Designing a minibinder for a bacterial lipocalin domain protein

The starting design was a 75-residue helical minibinder, modelled against a bacterial lipocalin domain protein.

Target: MIELLDGINLEKYMGTWLEMARKPAFFQKTCKSAKAEYELEYEGSMPIIKVKNICTKENGEISQANGKARVKSPRALAVKFSIFMNIFNKPNYEIVYIDTNYQISIVGSPDKKYLWILSREILVKEQINSLLEIAKQRGFDTSDVIFDEY

Starting design: TVERLMDLFLSGKLTSEDLEAMSEEEFVAFMKALDDFAANATGEEMESAKEAAAKMEDSVLYDLTNYSMAYQFYR

Predicted starting complex, target first:
């Protein structure tokens, strides 16, 4: 790792993350599956993460959401998808779990209302259930989780 | 109404309950109103909005993060 202080290796975190499961989002009911693509940029010495979230709908149609994220603490980002979000300056994306090989990630909001199970590759149900048990042990309510369909 | 939601937002009184109560039509209109505000706001208006944001519960931040992403999928 580039950094040893409780933080993630930002470069290793970049790339594609497939969503395996999520907690329900109020106006996101049309996505059959989703993925995130993260790319590292810099403004001077400041790291900026380009975020592209991709939604595949039930009918096969694909839509995208583009955002930017800034590092706020070793395991927390501030992600913004619209300019009006610039009025906020607090983390909204916490890396709850990351494996040593950066193949599996559990992400949540600080209030634990939102949860995503992310993986570089499609996982079998038993693997996803094991990850949901980790999330539950870390305070998330996993009773309402939605599994992506691939 | 969207006017009421914008007033709550700009005064720092918006709650997650207000957001969860929106119809789909209100969601679309409110997200558009927020984008329009940001596109047209003066520096003074943006600073006032930041002060209002500091008064809101953090749950509103997390809801609006998700909602602003969802709005891009919607349109």
């Amino acid at each position: 790792m580039i950094e040893l202080l409780d933080g993630i290796n930002l470069e290793k975190y970049m790339g594609t993350w497939l969503e395996m499961a999520r907690k329900p989002a109020f106006f996101q009911k049309t996505c059959k599956s989703a993925k995130a693509e993260y790319e590292l940029e810099y403004e001077g010495s400041m790291p900026i993460i380009k975020v592209k979230n991709i939604c595949t709908k039930e009918n096969g149609e694909i839509s995208q959401a583009n955002g930017k994220a800034r590092v706020k603490s070793p395991r927390a980002l501030a992600v913004k998808f619209s300019i009006f979000m610039n009025i906020f300056n607090k983390p909204n994306y916490e890396i709850v779990y990351i494996d040593t090989n950066y193949q599996i990630s559990i992400v949540g909001s600080p209030d634990k209302k939102y949860l995503w199970i992310l993986s570089r590759e499609i996982l079998v149900k038993e693997q996803i259930n094991s990850l949901l048990e980790i999330a539950k042990q870390r305070g998330f309510d996993t009773s309402d989780v939605i599994f992506d369909e691939y | 109404t969207v006017e009421r939601l914008m007033d709550l937002f700009l005064s720092g009184k918006l709650t997650s309950e207000d957001l969860e109560a929106m119809s789909e039509e209100e969601f679309v209109a409110f997200m558009k109103a927020l984008d329009d505000f940001a596109a047209n706001a003066t520096g003074e208006e943006m600073e006032s909005a930041k002060e209002a944001a500091a008064k809101m519960e953090d749950s509103v931040l997390y809801d609006l993060t998700n909602y602003s992403m969802a709005y891009q999928f919607y349109r």

The binder's fifth helix lay across the target, from the loop carrying K113 and Y114 to the strands carrying N53 and A65. Its first, third and fourth helices gathered around a hydrophobic target stretch including F84, I87 and F88. All structures and binding outcomes here came from computational prediction, with nothing measured.

Each new design was made from the best so far, the working design, and compared with it. Swapped residues always belong to the binder, and the residues they touch to the target.

1. The first design combined L61P and Q72H. L61 had rested on the target's F88, K90 and N92, while Q72 had hydrogen-bonded to the backbone of N66 and F81. This variant was predicted to be far less able to bind, and no reliable pose emerged. Proline may have disturbed the fifth helix, though histidine could also have contributed.

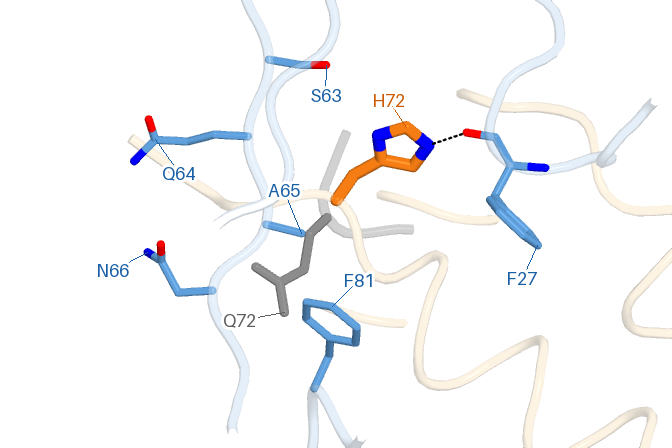
Q72H beside the target's A65, N66 and F81, with the old side chain gray, the new one orange and target residues blue. Throughout, dashed lines are the polar contacts of just the one model drawn; a bond that most other predictions lack is treated as absent in the text.

2. Next came L61Y, N66R, S68A and M69Q. L61 had touched the target's F88, K90 and N92; N66, Y114; S68, F84; and M69, N53 and F81. With these installed, the binder was expected to prove superior, and it became the working design. Y61 kept leucine's contacts and added hydrogen bonds to N92 and the K90 backbone. R66 extended to A25 and W116, A68 stayed on F84, and Q69 hydrogen-bonded to N53. Adding polar bonds while preserving packing probably helped, though no single swap could claim the credit.

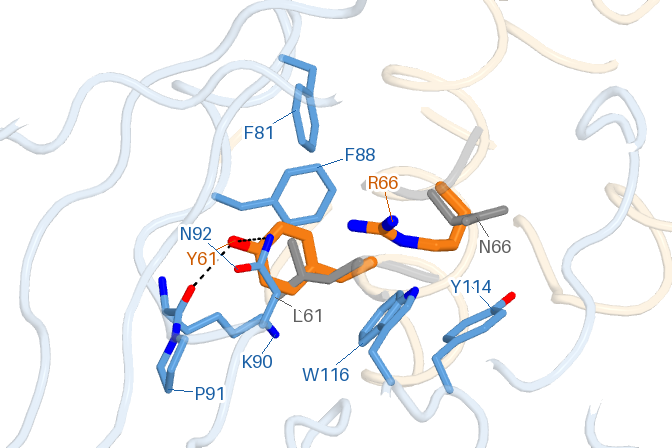
L61Y and N66R with the target's F88, K90, N92, Y114 and W116.

3. This design carried S23R, E24D, Y62E and Y67W. S23 and E24 had grazed the target's F27, Y62 had spanned N92, S109, P110, D111 and Y114, and Y67 had met F26 and F27. The predicted verdict was a large loss. R23 and D24 made no lasting contact, and W67 kept only F26. E62 gained a backbone hydrogen bond to D111 but lost N92, and its negative charge beside that aspartate was plausibly costly.

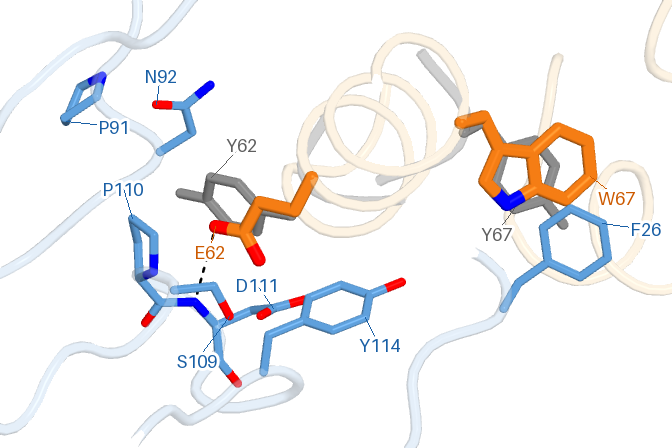
Y62E and Y67W with the target's F26, N92, D111 and Y114.

4. E20S and A53S replaced a glutamate salt-bridged to the target's K113 and an alanine against F88. The variant was judged about as able to bind in the model, and was not carried forward. S53 still touched F88, while S20 lost the salt bridge, suggesting that this charge pair was dispensable.

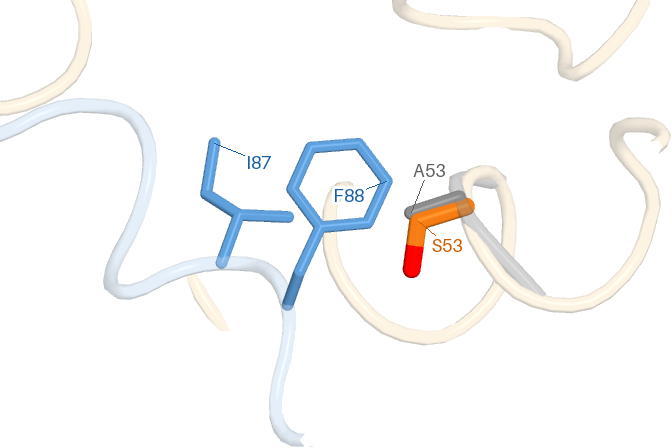
A53S beside the target's I87 and F88.

5. M22L and F37W changed a loop methionine brushing the target's F26 and F27, and a phenylalanine against I87. With these in place, the binder was predicted to be superior, and it became the working design. L22 remained peripheral, but W37 covered both F84 and I87, and the binder's F9 also reached F84. Fuller burial of this hydrophobic patch was the likeliest explanation, although tryptophan was never tested alone.

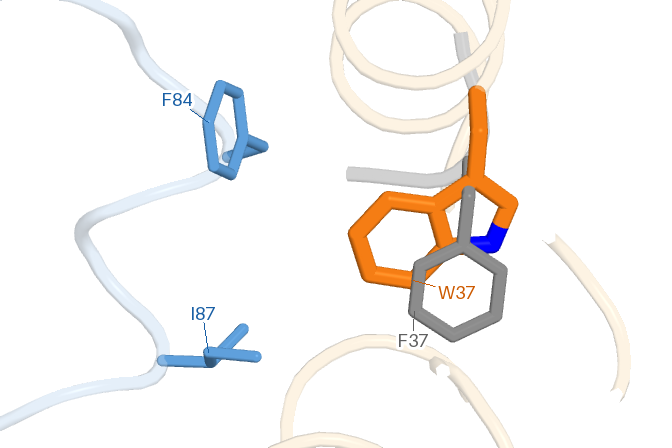
F37W with the target's F84 and I87.

6. In S23A and Y61A, the serine had skimmed the target's F27, and the tyrosine had packed against F88 and hydrogen-bonded to K90 and N92. The computed verdict was a loss. A23 sat much as serine had, whereas A61 retained only F88, pointing to the missing ring and hydroxyl as the cause.

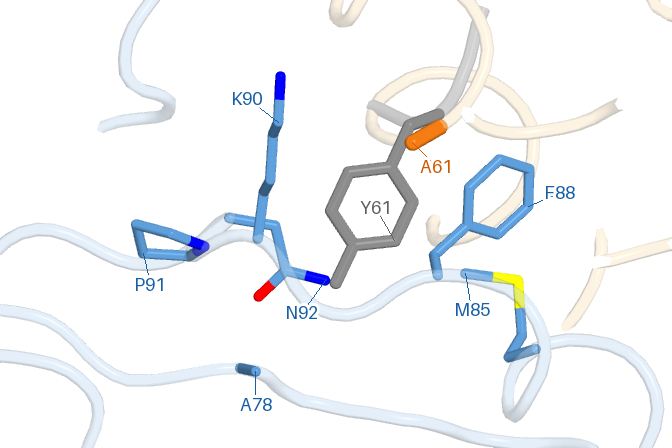
Y61A with the target's F88, K90 and N92.

7. M46E and L64F altered a methionine on the target's I87 and a leucine against F84 and F88. This variant was predicted to be much less able to bind. E46 scarcely reached I87, while F64 kept both neighbours. A charge beside the hydrophobic patch, or a ring too bulky for the leucine's space, might have been responsible.

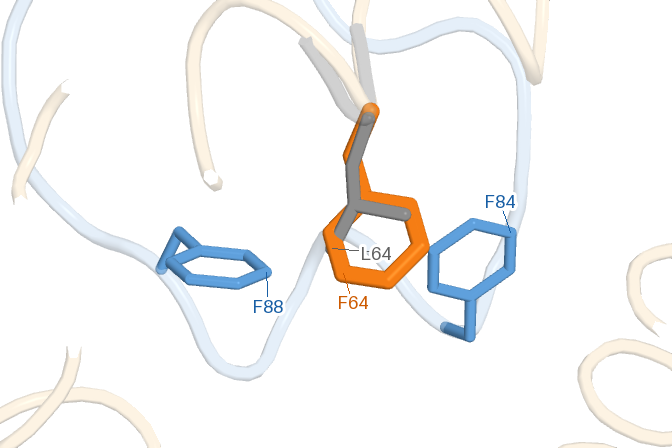
L64F with the target's F84 and F88.

8. Then came R66Y and A68Y. R66 had lain against the target's A25, Y114 and W116, and A68 against F84. With both tyrosines installed, the binder was expected to be inferior. Y66 lost A25 but hydrogen-bonded to the N92 backbone, and Y68 spread onto F81, S82 and M85. Elsewhere, the binder's Y67 and Q69 lost packing, so the added bulk may have shifted the helix.

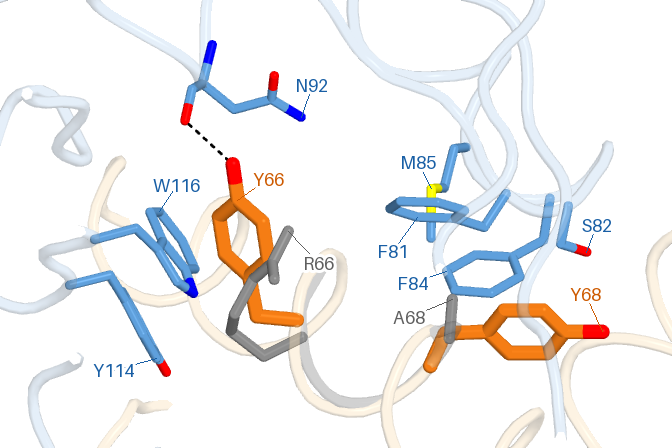
R66Y and A68Y with the target's F81, F84, N92, Y114 and W116.

9. This design joined M46I, L64M, R66Y and Q69M. M46 had touched the target's I87; L64, F84 and F88; and R66, A25, Y114 and W116. Q69 had hydrogen-bonded to N53. The predicted verdict was a heavy loss. Y66 added a hydrogen bond to Q28, but M69 lost the one to N53. I46 slipped from I87, M64 lost F88 and the binder's W37 left I87, suggesting a loosened hydrophobic cluster.

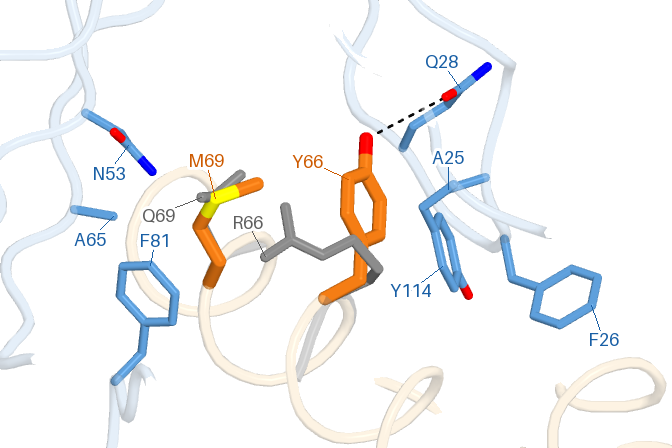
R66Y and Q69M with the target's Q28, N53, F81 and Y114.

10. D58Y and Q72E replaced the aspartate salt-bridged to the target's K90 and the glutamine bonded to the backbone of N66 and F81. The variant was modelled as less able to bind. Y58 traded the salt bridge for a hydrogen bond. E72 stayed on A65 but lost the backbone bonds, perhaps because glutamate lacks the amide that lets glutamine donate them.

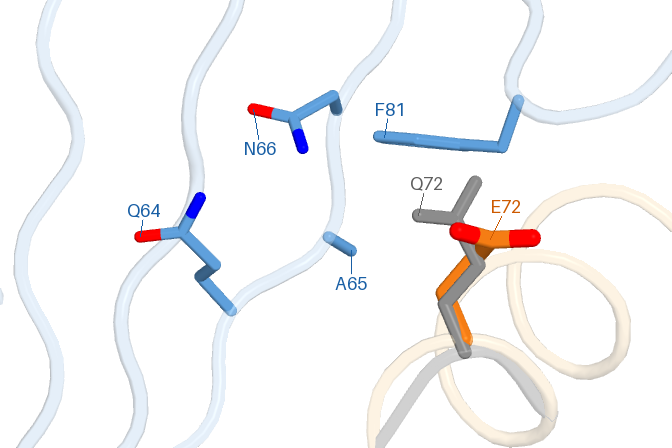
Q72E with the target's A65, N66 and F81.

11. A53E, L64Y, Y67K and Y74F came together. A53 had touched the target's I87 and F88; L64, F84 and F88; Y67, F26 and F27; and Y74, F27. With these installed, the binder was predicted to be far inferior, and its placement was uncertain. New charges facing hydrophobic residues were plausible culprits, but there were no dependable contacts to check.

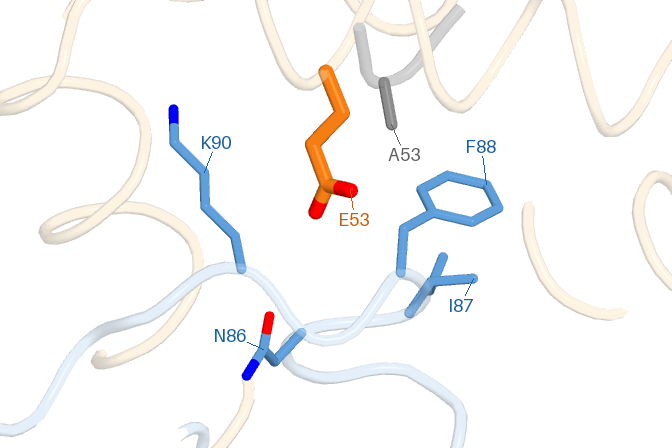
A53E near the target's I87, F88 and K90.

12. A49G and A70M changed alanines resting on the target's I87 and F27, respectively. The computed verdict was roughly neutral, and the working design stood. G49 hardly touched I87, and M70 met Q28 instead of F27. Both positions seemed tolerant, unless the effects cancelled.

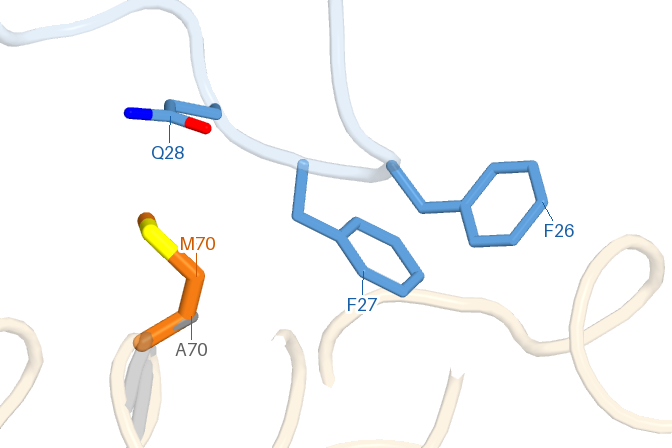
A70M with the target's F26, F27 and Q28.

13. Next were L22V, E24Q, D35M and Y62E. L22 and E24 had brushed the target's F27, D35 had hydrogen-bonded to S82, and Y62 had covered the surface around D111. This variant was expected to be far less able to bind, and yielded no trustworthy pose. Glutamate at 62 had again accompanied a large drop, consistent with repulsion from D111, though again alongside other swaps.

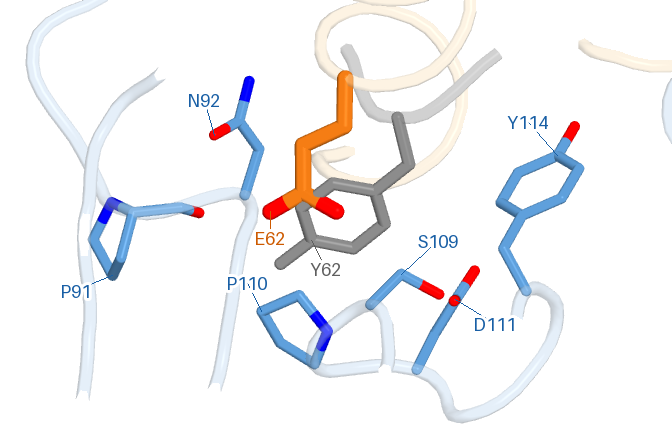
Y62E, with the variant laid onto the earlier design's pose, near the target's N92, D111 and Y114.

14. S23W and L34Y enlarged a serine grazing the target's F27 and a leucine against F84. With these in place, the binder was predicted to be much inferior. W23 found no stable partner. Y34 kept F84, but the binder's F9 moved from F84 to F88 and W37 lost I87, as though the larger ring had crowded the cluster.

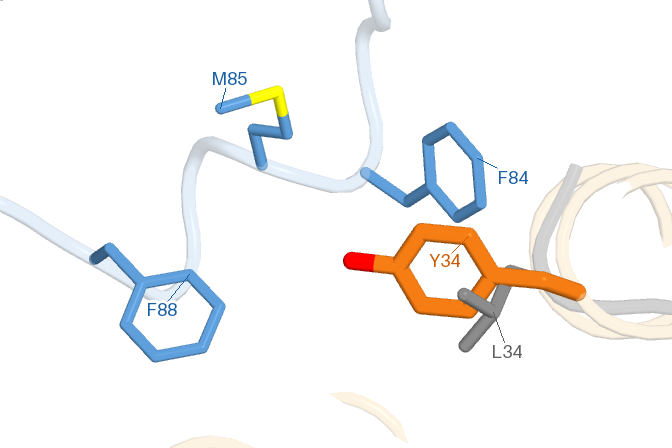
L34Y with the target's F84, M85 and F88.

15. In L22F and Q69L, the leucine had skimmed the target's F27 and the glutamine had hydrogen-bonded to N53. The modelled verdict was a loss. F22 only brushed F26. L69 still packed against N53 and F81 but, like methionine earlier, could not make the hydrogen bond, suggesting that packing alone served this site less well.

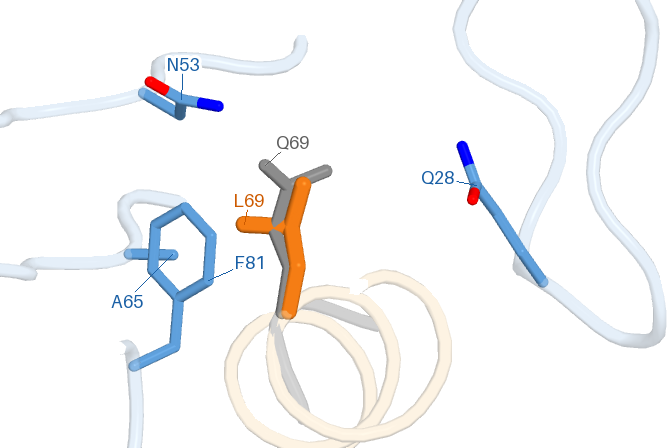
Q69L with the target's N53, A65 and F81.

16. This design carried Y61V, Y62F, D63S and Y67H. Y61 had bonded to the target's K90 and N92, Y62 had lain around D111, D63 had paired with K113 and Y114, and Y67 had touched F26 and F27. The variant was predicted to be far less able to bind. F62 preserved the tyrosine's contacts, so the trouble probably lay elsewhere: V61 kept only F88, S63 lost its salt bridge and hydrogen bond, and H67 made no consistent contact.

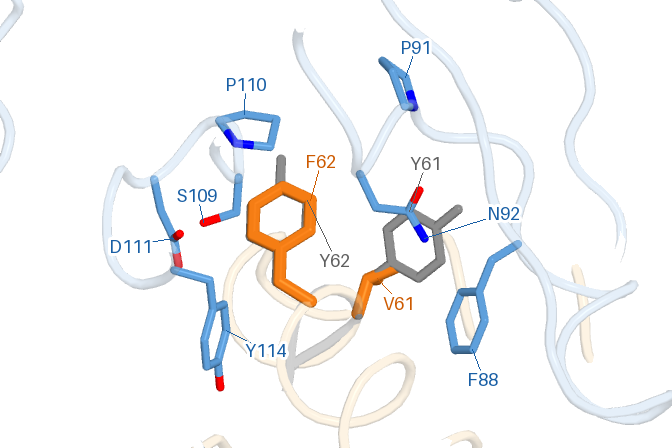
Y62F and Y61V with the target's F88, K90, N92, D111 and Y114.

17. F9L and Y61D replaced the phenylalanine on the target's F84 and I87, and the tyrosine spanning F88, K90 and N92. With these installed, the binder was expected to be far inferior. L9 merely grazed F88. D61 touched F88 and K90 but formed no salt bridge and lost the hydrogen bonds. Both shorter side chains apparently fell short of the rings' reach.

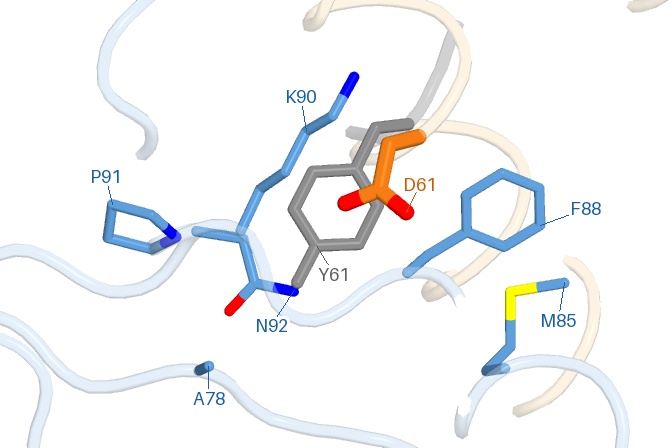
Y61D with the target's F88, K90 and N92.

18. F9A, S23E, F27L and Q72V followed. F9 had touched the target's F84 and I87, the binder's S23 and F27 had met the target's F27, and Q72 had bonded to the backbone of N66 and F81. The predicted verdict was a large loss. A9 and E23 had no regular partners, L27 only brushed F26, and V72 kept A65 without the hydrogen bonds. Lost aromatic packing and lost polar anchoring may both have contributed.

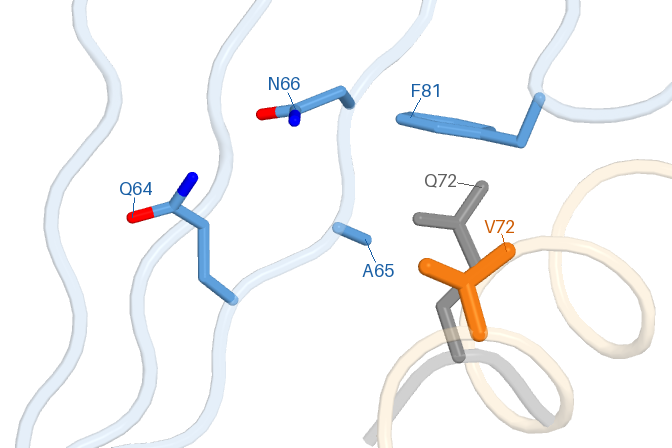
Q72V with the target's A65, N66 and F81.

19. This design combined F27A, L34F, R66D and A68S. The binder's F27 had packed against the target's F27, L34 and A68 against F84, and R66 against A25, Y114 and W116. The variant was computed to be much less able to bind. D66 hydrogen-bonded to Y114 and the backbone of the target's F26 and F27, but lost W116, and A27 shifted to F26. F34 kept F84, while S68 and the binder's F9 left it. The new bonds apparently could not offset the disturbed packing.

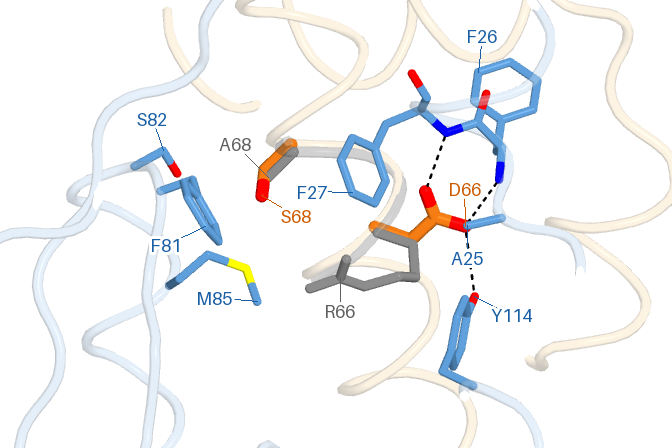
R66D and A68S with the target's F26, F27, F81, M85 and Y114.

The best design overall was the fifth, carrying M22L, F37W, L61Y, N66R, S68A and M69Q. It was predicted to bind far better than the start, with a confidently modelled interface.

Final design: TVERLMDLFLSGKLTSEDLEALSEEEFVAFMKALDDWAANATGEEMESAKEAAAKMEDSVYYDLTRYAQAYQFYR

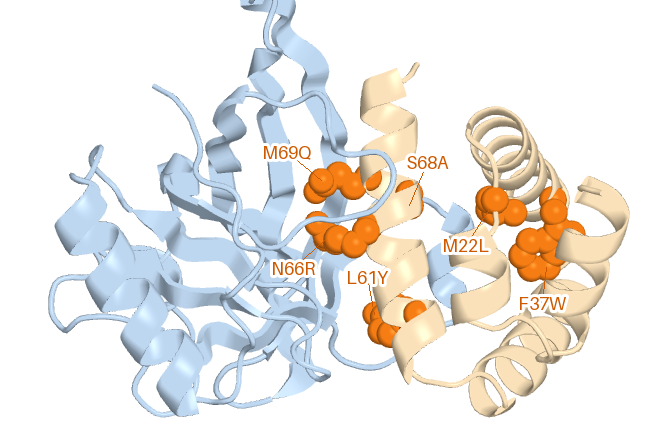
The whole final complex, with the target pale blue, the binder pale orange and side chains that differ from the start as orange spheres.

So what did this target want? With the caution that swaps always came in groups, the predictions favored a snug hydrophobic cover over its F84, I87 and F88. On the binder, that meant aromatics at 9 and 37, leucines at 34 and 64, methionine at 46 and small residues at 53 and 68. The binder's aromatic F27 and Y67 suited the target's F26 and F27.

Along the fifth helix, the predictions favored packing combined with polar bonds: tyrosine at 61 for the target's K90 and N92, an aromatic at 62 near P110, aspartate at 63 for K113 and Y114, arginine at 66 against Y114 and W116, and glutamines at 69 and 72 for N53 and the nearby backbone.

They disfavored designs that shortened 9 or 61, put rings at 34 or 64, removed either glutamine's amide, placed an acid near the target's D111, or brought charges against its hydrophobic patch.